Shaping a nanobody against a fly phosphotyrosine phosphatase domain

The surface this nanobody covers is part loop and part helix, with charged side chains lying among hydrophobic ones. It belongs to a phosphotyrosine protein phosphatase I domain-containing protein from acalyptrate flies. Every structure and effect described here comes from a computer prediction, not from measurement.

The target sequence is: MKILFVCLGNTCRSPMAESVMEHLIQKHQLHDWHTDSAGLRDWNVGREPQGRAQHLLQQHGLKSRHLSRLITSQDFYDFDYILGMDSENLKELQQMANSLRPQPHCKILLLGSFLERKEDEIIPDPYFSQGMGGFHSAYLQINESCEAFVKKHRDDNNGS

The starting nanobody is: QVQLQESGGGLVQPGGSLRLSCAASGTLFRISSLGWYRQAPGKERELVASIAASGITYYAESVEGRFTISRDNVKNTLYLQMNSLKPEDTAMYYCRDGFTNSWGQGTQVTVSS

Modelled complex:
């Protein structure tokens, strides 16, 4: 399973999601699973995750050394899932996939769509929020969504 | 790969203007995030301006208000209008297509008194 998390700048939401998923991959010994993250804008290319995101990951015993990068056309062929954070991410990702030939096989979804609660499927951009509240809320949504993703794909393997 | 060809560089006096063009080949231009980067001698290459497929723009603080990025999806051409040029703007300017991860060869801009 190869999973790419995508947000706008690749310094807040998507690196947090990558770090959470990497932890779950290790915790559940999912040896064939791989994860990465990318952005839709080049504002922060080459930068580490934003300080508030790093601080929050550290509070949960996690960290990220990811360097921000743009999503490329090759990513649509390298990953099984490309997971956006909000509706604007999803719209742009789908437009990119629709322009590619041959048509990529990857599934393009919201990360939050794996939750049972539809009202929580959007993970808002915390970058312009004051303090830590927006980042904390985004982390909780990301963590719960990543756990649901892992559970679904492990349960599908166990069911028939 | 996309081929990118820059033009419009040259020598200009401080306060002057230049318009850079970047002609792109390929069918992915309309969906690409496009950017202008520059590299002065002994410096790292830096992002100057970018424009998403949606038309949303970004400018480095050092050029905001002086430079304007635009794209023409019919002609597959990226532009950089550079006004109020300063000696600090002297650099090799590169066009980039971020979706295909392609770079042009660069065009020299020199601002000298």
């Amino acid at each position: 399973m190869k999973i790419l998390f995508v947000c706008l700048g690749n310094t807040c939401r998507s690196p947090m999601a990558e770090s959470v998923m990497e932890h779950l991959i290790q915790k559940h010994q999912l040896h064939d699973w791989h994860t990465d993250s990318a952005g839709l804008r080049d504002w922060n290319v080459g930068r580490e995750p934003q300080g508030r995101a790093q601080h929050l990951l550290q509070q949960h015993g996690l960290k990220s050394r990811h360097l921000s990068r743009l999503i490329t056309s090759q990513d649509f062929y390298d990953f099984d899932y490309i997971l956006g954070m909000d509706s604007e991410n999803l719209k742009e990702l789908q437009q990119m996939a629709n322009s590619l030939r041959p048509q990529p096989h990857c599934k393009i979804l919201l990360l939050g769509s794996f939750l049972e609660r539809k009202e929580d499927e959007i993970i808002p951009d915390p970058y312009f929020s004051q303090g830590m509240g927006g980042f904390h809320s985004a982390y909780l949504q990301i963590n719960e969504s990543c756990e649901a993703f892992v559970k679904k794909h492990r349960d599908d393997n166990n069911g028939s | 790969q996309v081929q990118l060809q820059e033009s419009g560089g040259g020598l200009v006096q401080p306060g002057g203007s230049l318009r850079l063009s970047c002609a792109a080949s390929g069918t992915l231009f309309r969906i690409s995030s496009l950017g202008w980067y520059r590299q002065a001698p002994g410096k790292e290459r830096e992002l100057v301006a970018s424009i998403a497929a949606s038309g949303i723009t970004y400018y480095a603080e050092s050029v905001e208000g002086r430079f304007t990025i635009s794209r023409d999806n019919v002609k597959n051409t990226l532009y950089l209008q550079m006004n109020s040029l300063k000696p600090e703007d002297t650099a090799m300017y590169y066009c980039r297509d971020g979706f295909t991860n392609s770079w042009g060869q660069g065009t020299q801009v020199t601002v000298s008194s």

Numbering runs sequentially along each chain, without an antibody scheme. The target's loops contribute Leu40 to Trp43, Leu70 to Thr72, and Leu100, while its helices contribute Ser73, Phe76, Glu92, Gln95, Met96 and Ser99. Each round makes replacements in the nanobody and compares the result with the reference, the best design so far.

We begin with I31T+Y58S. The binder's Ile31, in CDR1, rests against target Ser99, and its Tyr58, in CDR2, against target Trp43. Does predicted binding drop? Yes, it drops, and the variant cannot be placed reliably. Both replacements trade nonpolar surface for a small hydroxyl-bearing side chain, so either could be responsible.

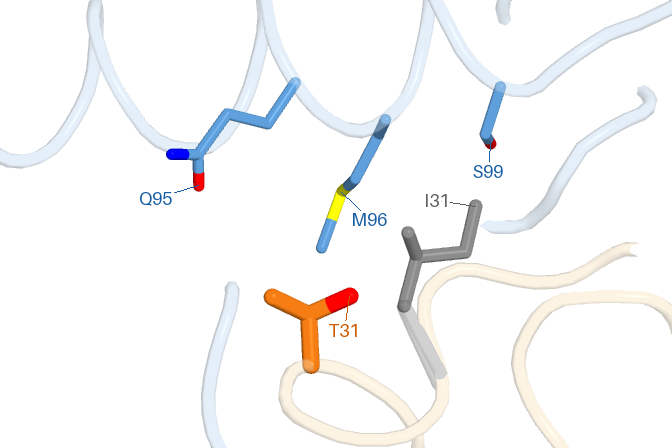
I31T beside target Gln95, Met96 and Ser99, with the old side chain gray, the new one orange and target residues blue. Throughout, dashed lines are the polar contacts of just the one model drawn; the text goes by what most predictions agree on, which may be fewer bonds.

I31Y puts an aromatic ring where the same isoleucine meets target Ser99. Is that a predicted gain, a loss, or neutral? A loss, with no trustworthy pose to inspect. Tyrosine may be too bulky to sit so near the helix.

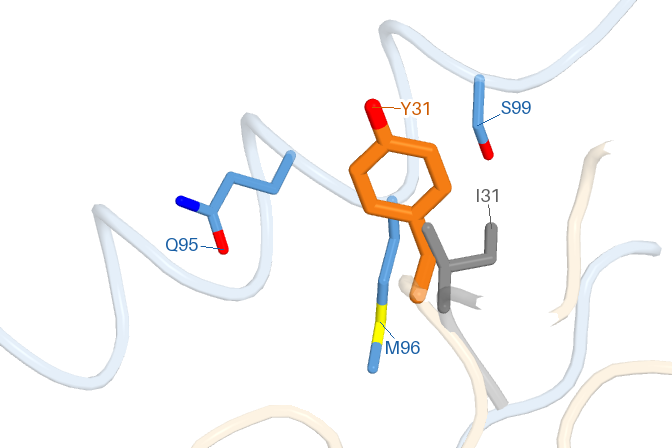
I31Y with target Gln95, Met96 and Ser99.

Y58S+R96K removes the ring beside target Trp43 and shortens the binder's Arg96, in CDR3, which only grazes target Leu70. Is modelled binding preserved, improved or reduced? Reduced, and the docking is uncertain. Y58S has now appeared in two losses, which suggests the ring matters, though it has had a partner each time.

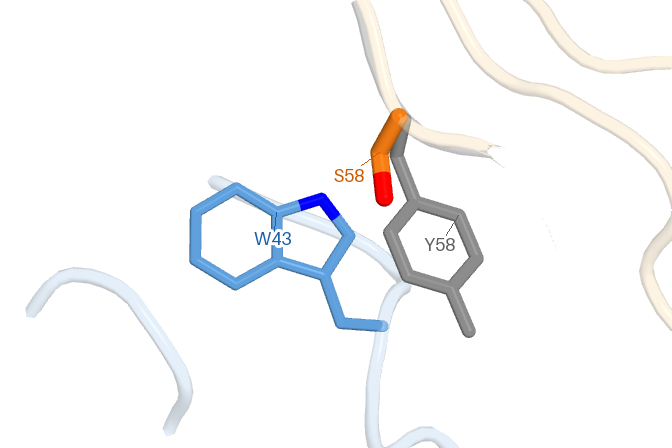
Y58S near target Trp43, with the variant laid onto the reference's pose.

The binder's Phe99, in CDR3, lies against target Thr72, Ser73, Phe76, Met96 and Leu100, and forms a backbone-to-backbone hydrogen bond with Ser73. True or false: F99L is predicted to favor binding? False; it disfavors it, and no dependable pose emerges. In this design, leucine may cover too little of that largely hydrophobic patch.

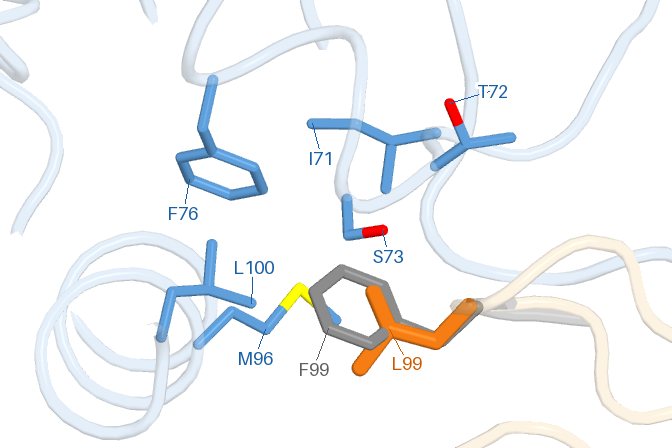
F99L among target Ile71, Thr72, Ser73, Phe76, Met96 and Leu100.

Next door, the binder's Gly98 brushes target Leu70, Ile71 and Thr72. Should we expect G98P to boost binding? No, expect a decline. The placement is unclear, but proline adds bulk and restricts the backbone, either of which could disturb the neighboring hydrogen bond.

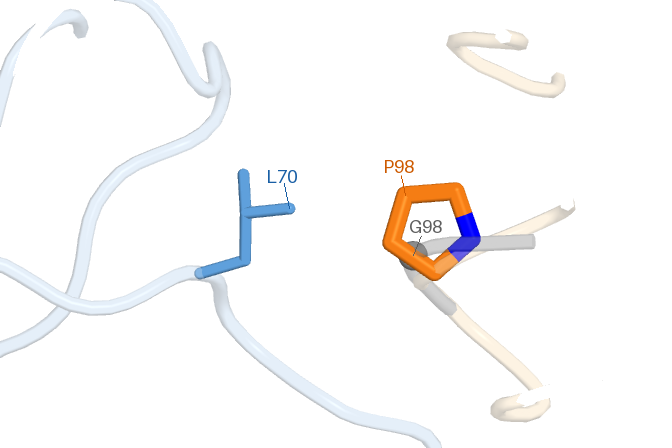
G98P beside target Leu70.

I31V trims one carbon from the binder's isoleucine at target Ser99. Does modelled binding fall? No, it climbs, and this variant becomes the reference. Val31 still touches Ser99, so the contacts do not explain the gain. A compact nonpolar group may fit best, consistent with the losses involving larger tyrosine and polar threonine.

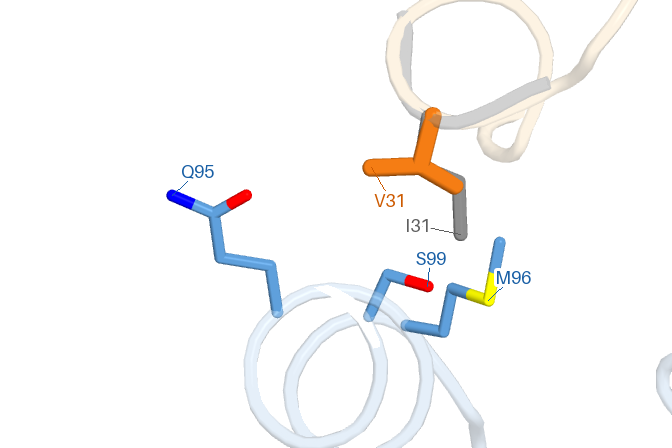
I31V with target Gln95, Met96 and Ser99.

L28Q+S50G alters the binder's Leu28, which leans from CDR1 on target Ser99 and Leu100, and its Ser50, which hydrogen-bonds from CDR2 to target Asp42. Would you predict gain, loss or no change? A large loss, leaving the binding mode unresolved. Glutamine makes a hydrophobic contact polar and glycine removes the bonding hydroxyl, but we cannot divide the blame.

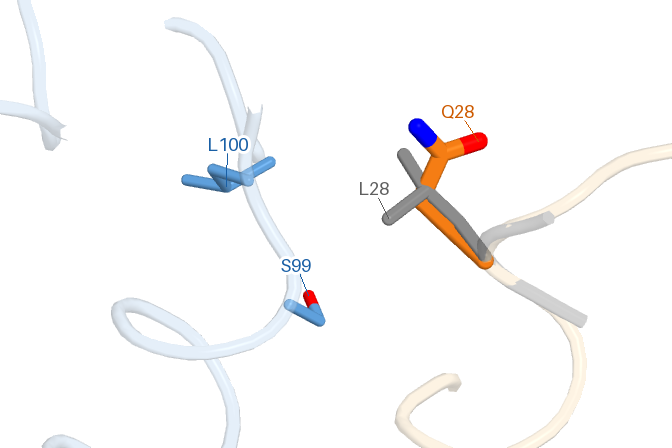
L28Q near target Ser99 and Leu100.

S50H+F99Y replaces that serine at target Asp42 and adds a hydroxyl to the binder's ring beside target Phe76, Met96 and Leu100. Is predicted binding maintained, improved or reduced? Sharply reduced, with no credible placement. Histidine may not fit where serine bonded, or the tyrosine hydroxyl may be unwelcome among nonpolar neighbors.

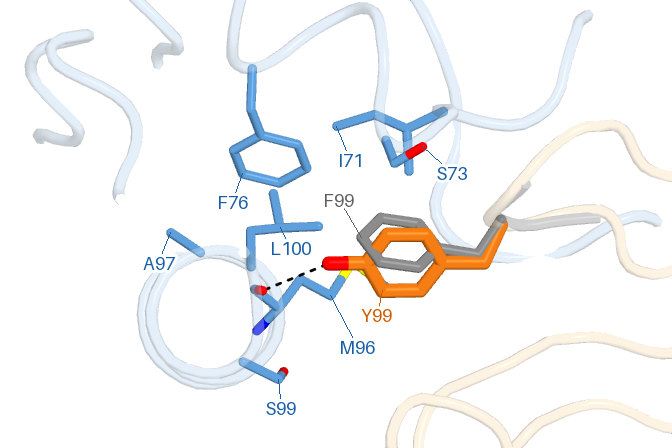
F99Y among target Ile71, Ser73, Phe76, Met96, Ala97, Ser99 and Leu100.

S54D+F99Q changes the binder's Ser54, in CDR2 and just within reach of target Arg41, along with the phenylalanine on that hydrophobic patch. True or false: the pair should favor binding in the model? False; it strongly disfavors it, and the pose is in doubt. Burying a polar amide is a plausible cost, although the aspartate may contribute too.

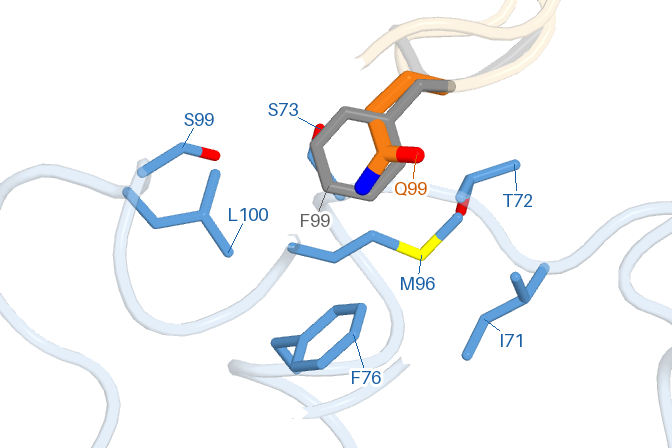
F99Q with target Ile71, Thr72, Ser73, Phe76, Met96, Ser99 and Leu100, the variant laid onto the reference's pose.

G98L gives a side chain to the binder's glycine that skims target Leu70, Ile71 and Thr72. Do we expect stronger binding? No, a decline is predicted, without a settled pose. Since proline also loses here, the loop may need glycine's small size or its backbone freedom.

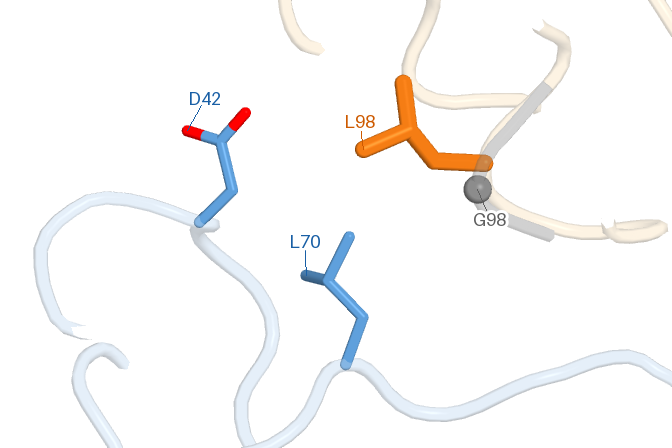
G98L near target Asp42 and Leu70.

A52D places a negative charge on CDR2, where the binder's Ala52 lightly touches target Arg41. Does computed binding drop? Yes, it drops, even though Asp52 presses against Arg41 and forms a salt bridge with it. The new contacts do not account for this. Perhaps the bridge fails to repay the cost of stripping water from two charges.

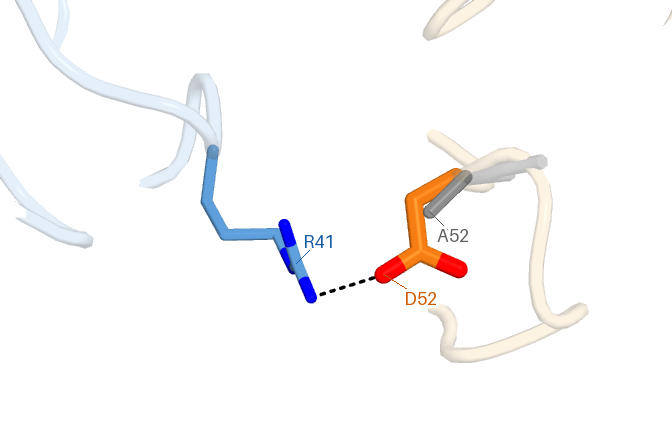
A52D beside target Arg41.

S54V+F99L changes the binder's serine at the fringe of target Arg41 and again swaps out the ring that spans target Thr72, Ser73, Phe76, Met96 and Leu100. Gain, loss or neutral in the prediction? A gain, and both replacements enter the reference.

Val54 now lies against target Glu92. Leu99 gives up target Phe76 and Leu100 but keeps Thr72, Ser73, Met96 and the backbone hydrogen bond, while the binder's Val31 additionally reaches target Met96. The nanobody may have settled slightly differently on the helices. Since F99L alone was a loss, it is tempting to credit S54V, but that earlier design also lacked Val31, so the gain belongs to the combination.

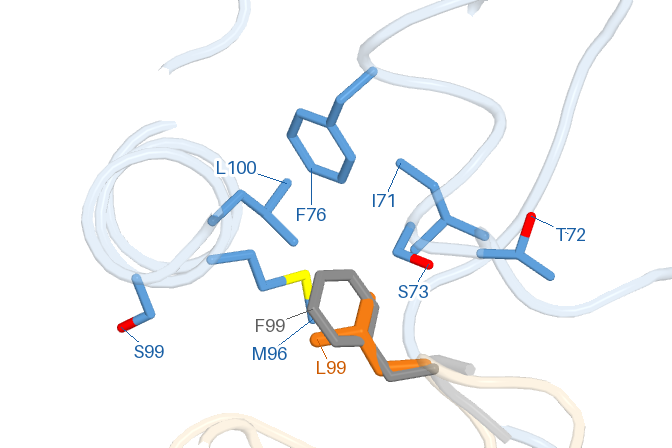
F99L with target Ile71, Thr72, Ser73, Phe76, Met96, Ser99 and Leu100.

Y58M puts a flexible chain in place of the binder's ring against target Trp43. Is modelled binding preserved, improved or reduced? Reduced, although Met58 still touches the tryptophan. A flat aromatic face probably suits that partner better, which also fits both losses involving serine here.

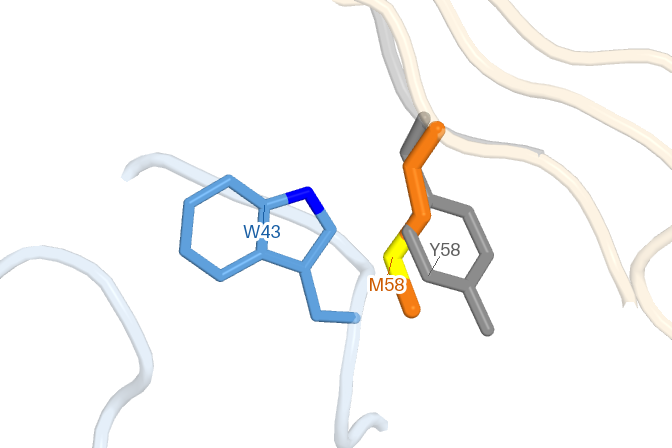
Y58M beside target Trp43.

L28P replaces the binder's leucine on target Ser99 and Leu100. True or false: predicted binding benefits? False; it suffers badly. Pro28 makes only glancing contact with either residue, and it may also reshape CDR1. Taken with the earlier glutamine variant, this suggests a need for both reach and nonpolar character.

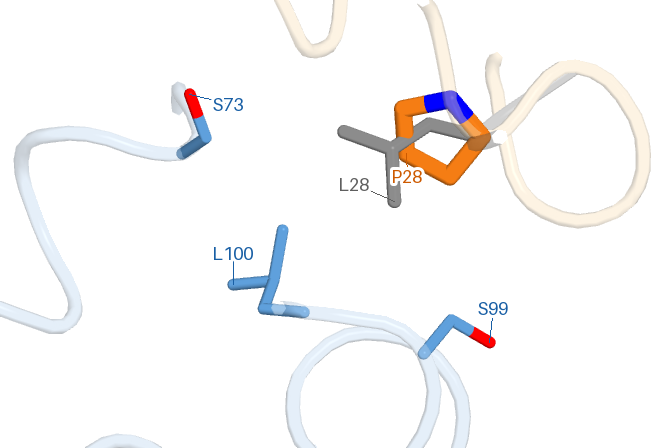
L28P near target Ser73, Ser99 and Leu100.

The binder's Ser33, in CDR1, scarcely meets target Leu40 and Asp42. Should we expect S33I to boost binding? Yes, a boost is predicted, and the replacement is kept. Ile33 nestles against target Arg41 and Leu70, probably filling space that serine left open. Its hydrocarbon suits both a leucine and the aliphatic stem of an arginine.

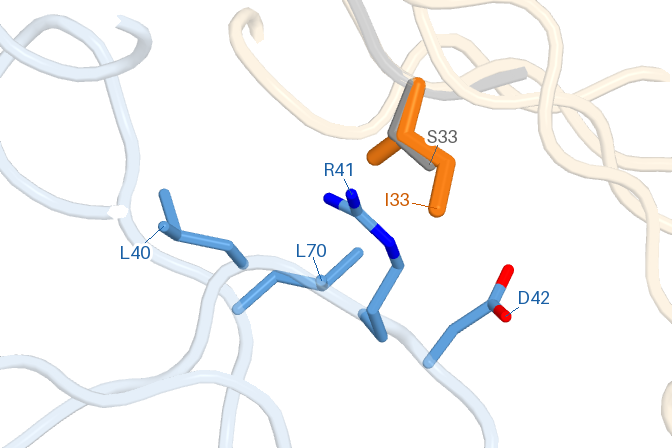
S33I among target Leu40, Arg41, Asp42 and Leu70.

The best design overall carries I31V+S33I+S54V+F99L. It is predicted to bind far better than the starting nanobody, though confidence in its modelled interface is only moderate.

Its sequence is: QVQLQESGGGLVQPGGSLRLSCAASGTLFRVSILGWYRQAPGKERELVASIAAVGITYYAESVEGRFTISRDNVKNTLYLQMNSLKPEDTAMYYCRDGLTNSWGQGTQVTVSS

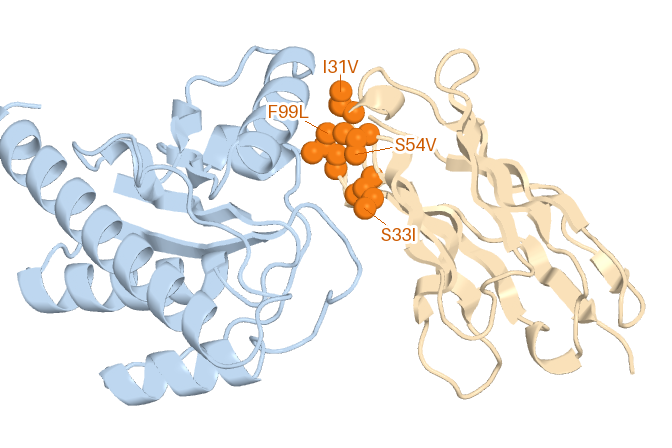
The whole final complex, with the target pale blue, the binder pale orange and side chains that differ from the start as orange spheres.

So what does this target want? Along its helices, the predictions favor nonpolar side chains of the right size: binder Leu28 on target Ser99 and Leu100, a compact Val31 on target Met96 and Ser99, and Val54 by target Glu92. Binder position 99 appears to want a hydrophobic group on target Thr72, Ser73 and Met96, with its backbone bonded to Ser73. Leucine serves there in the company of Val31 and Val54, but not in the starting design.

Along the target's loops, the predictions favor binder Ile33 against Arg41 and Leu70, an aromatic Tyr58 against Trp43, and a small, neutral Ala52 beside Arg41. Target Asp42 keeps its hydrogen bond from binder Ser50 and its contact with framework Leu47, though neither is tested alone.

They argue against proline at binder position 28, a bulky ring at 31, giving up Gly98, and adding aspartate at 52 merely because an arginine is nearby. Polar replacements at 28, 31, 54, 58 and 99 also look unpromising, though that evidence comes from paired changes.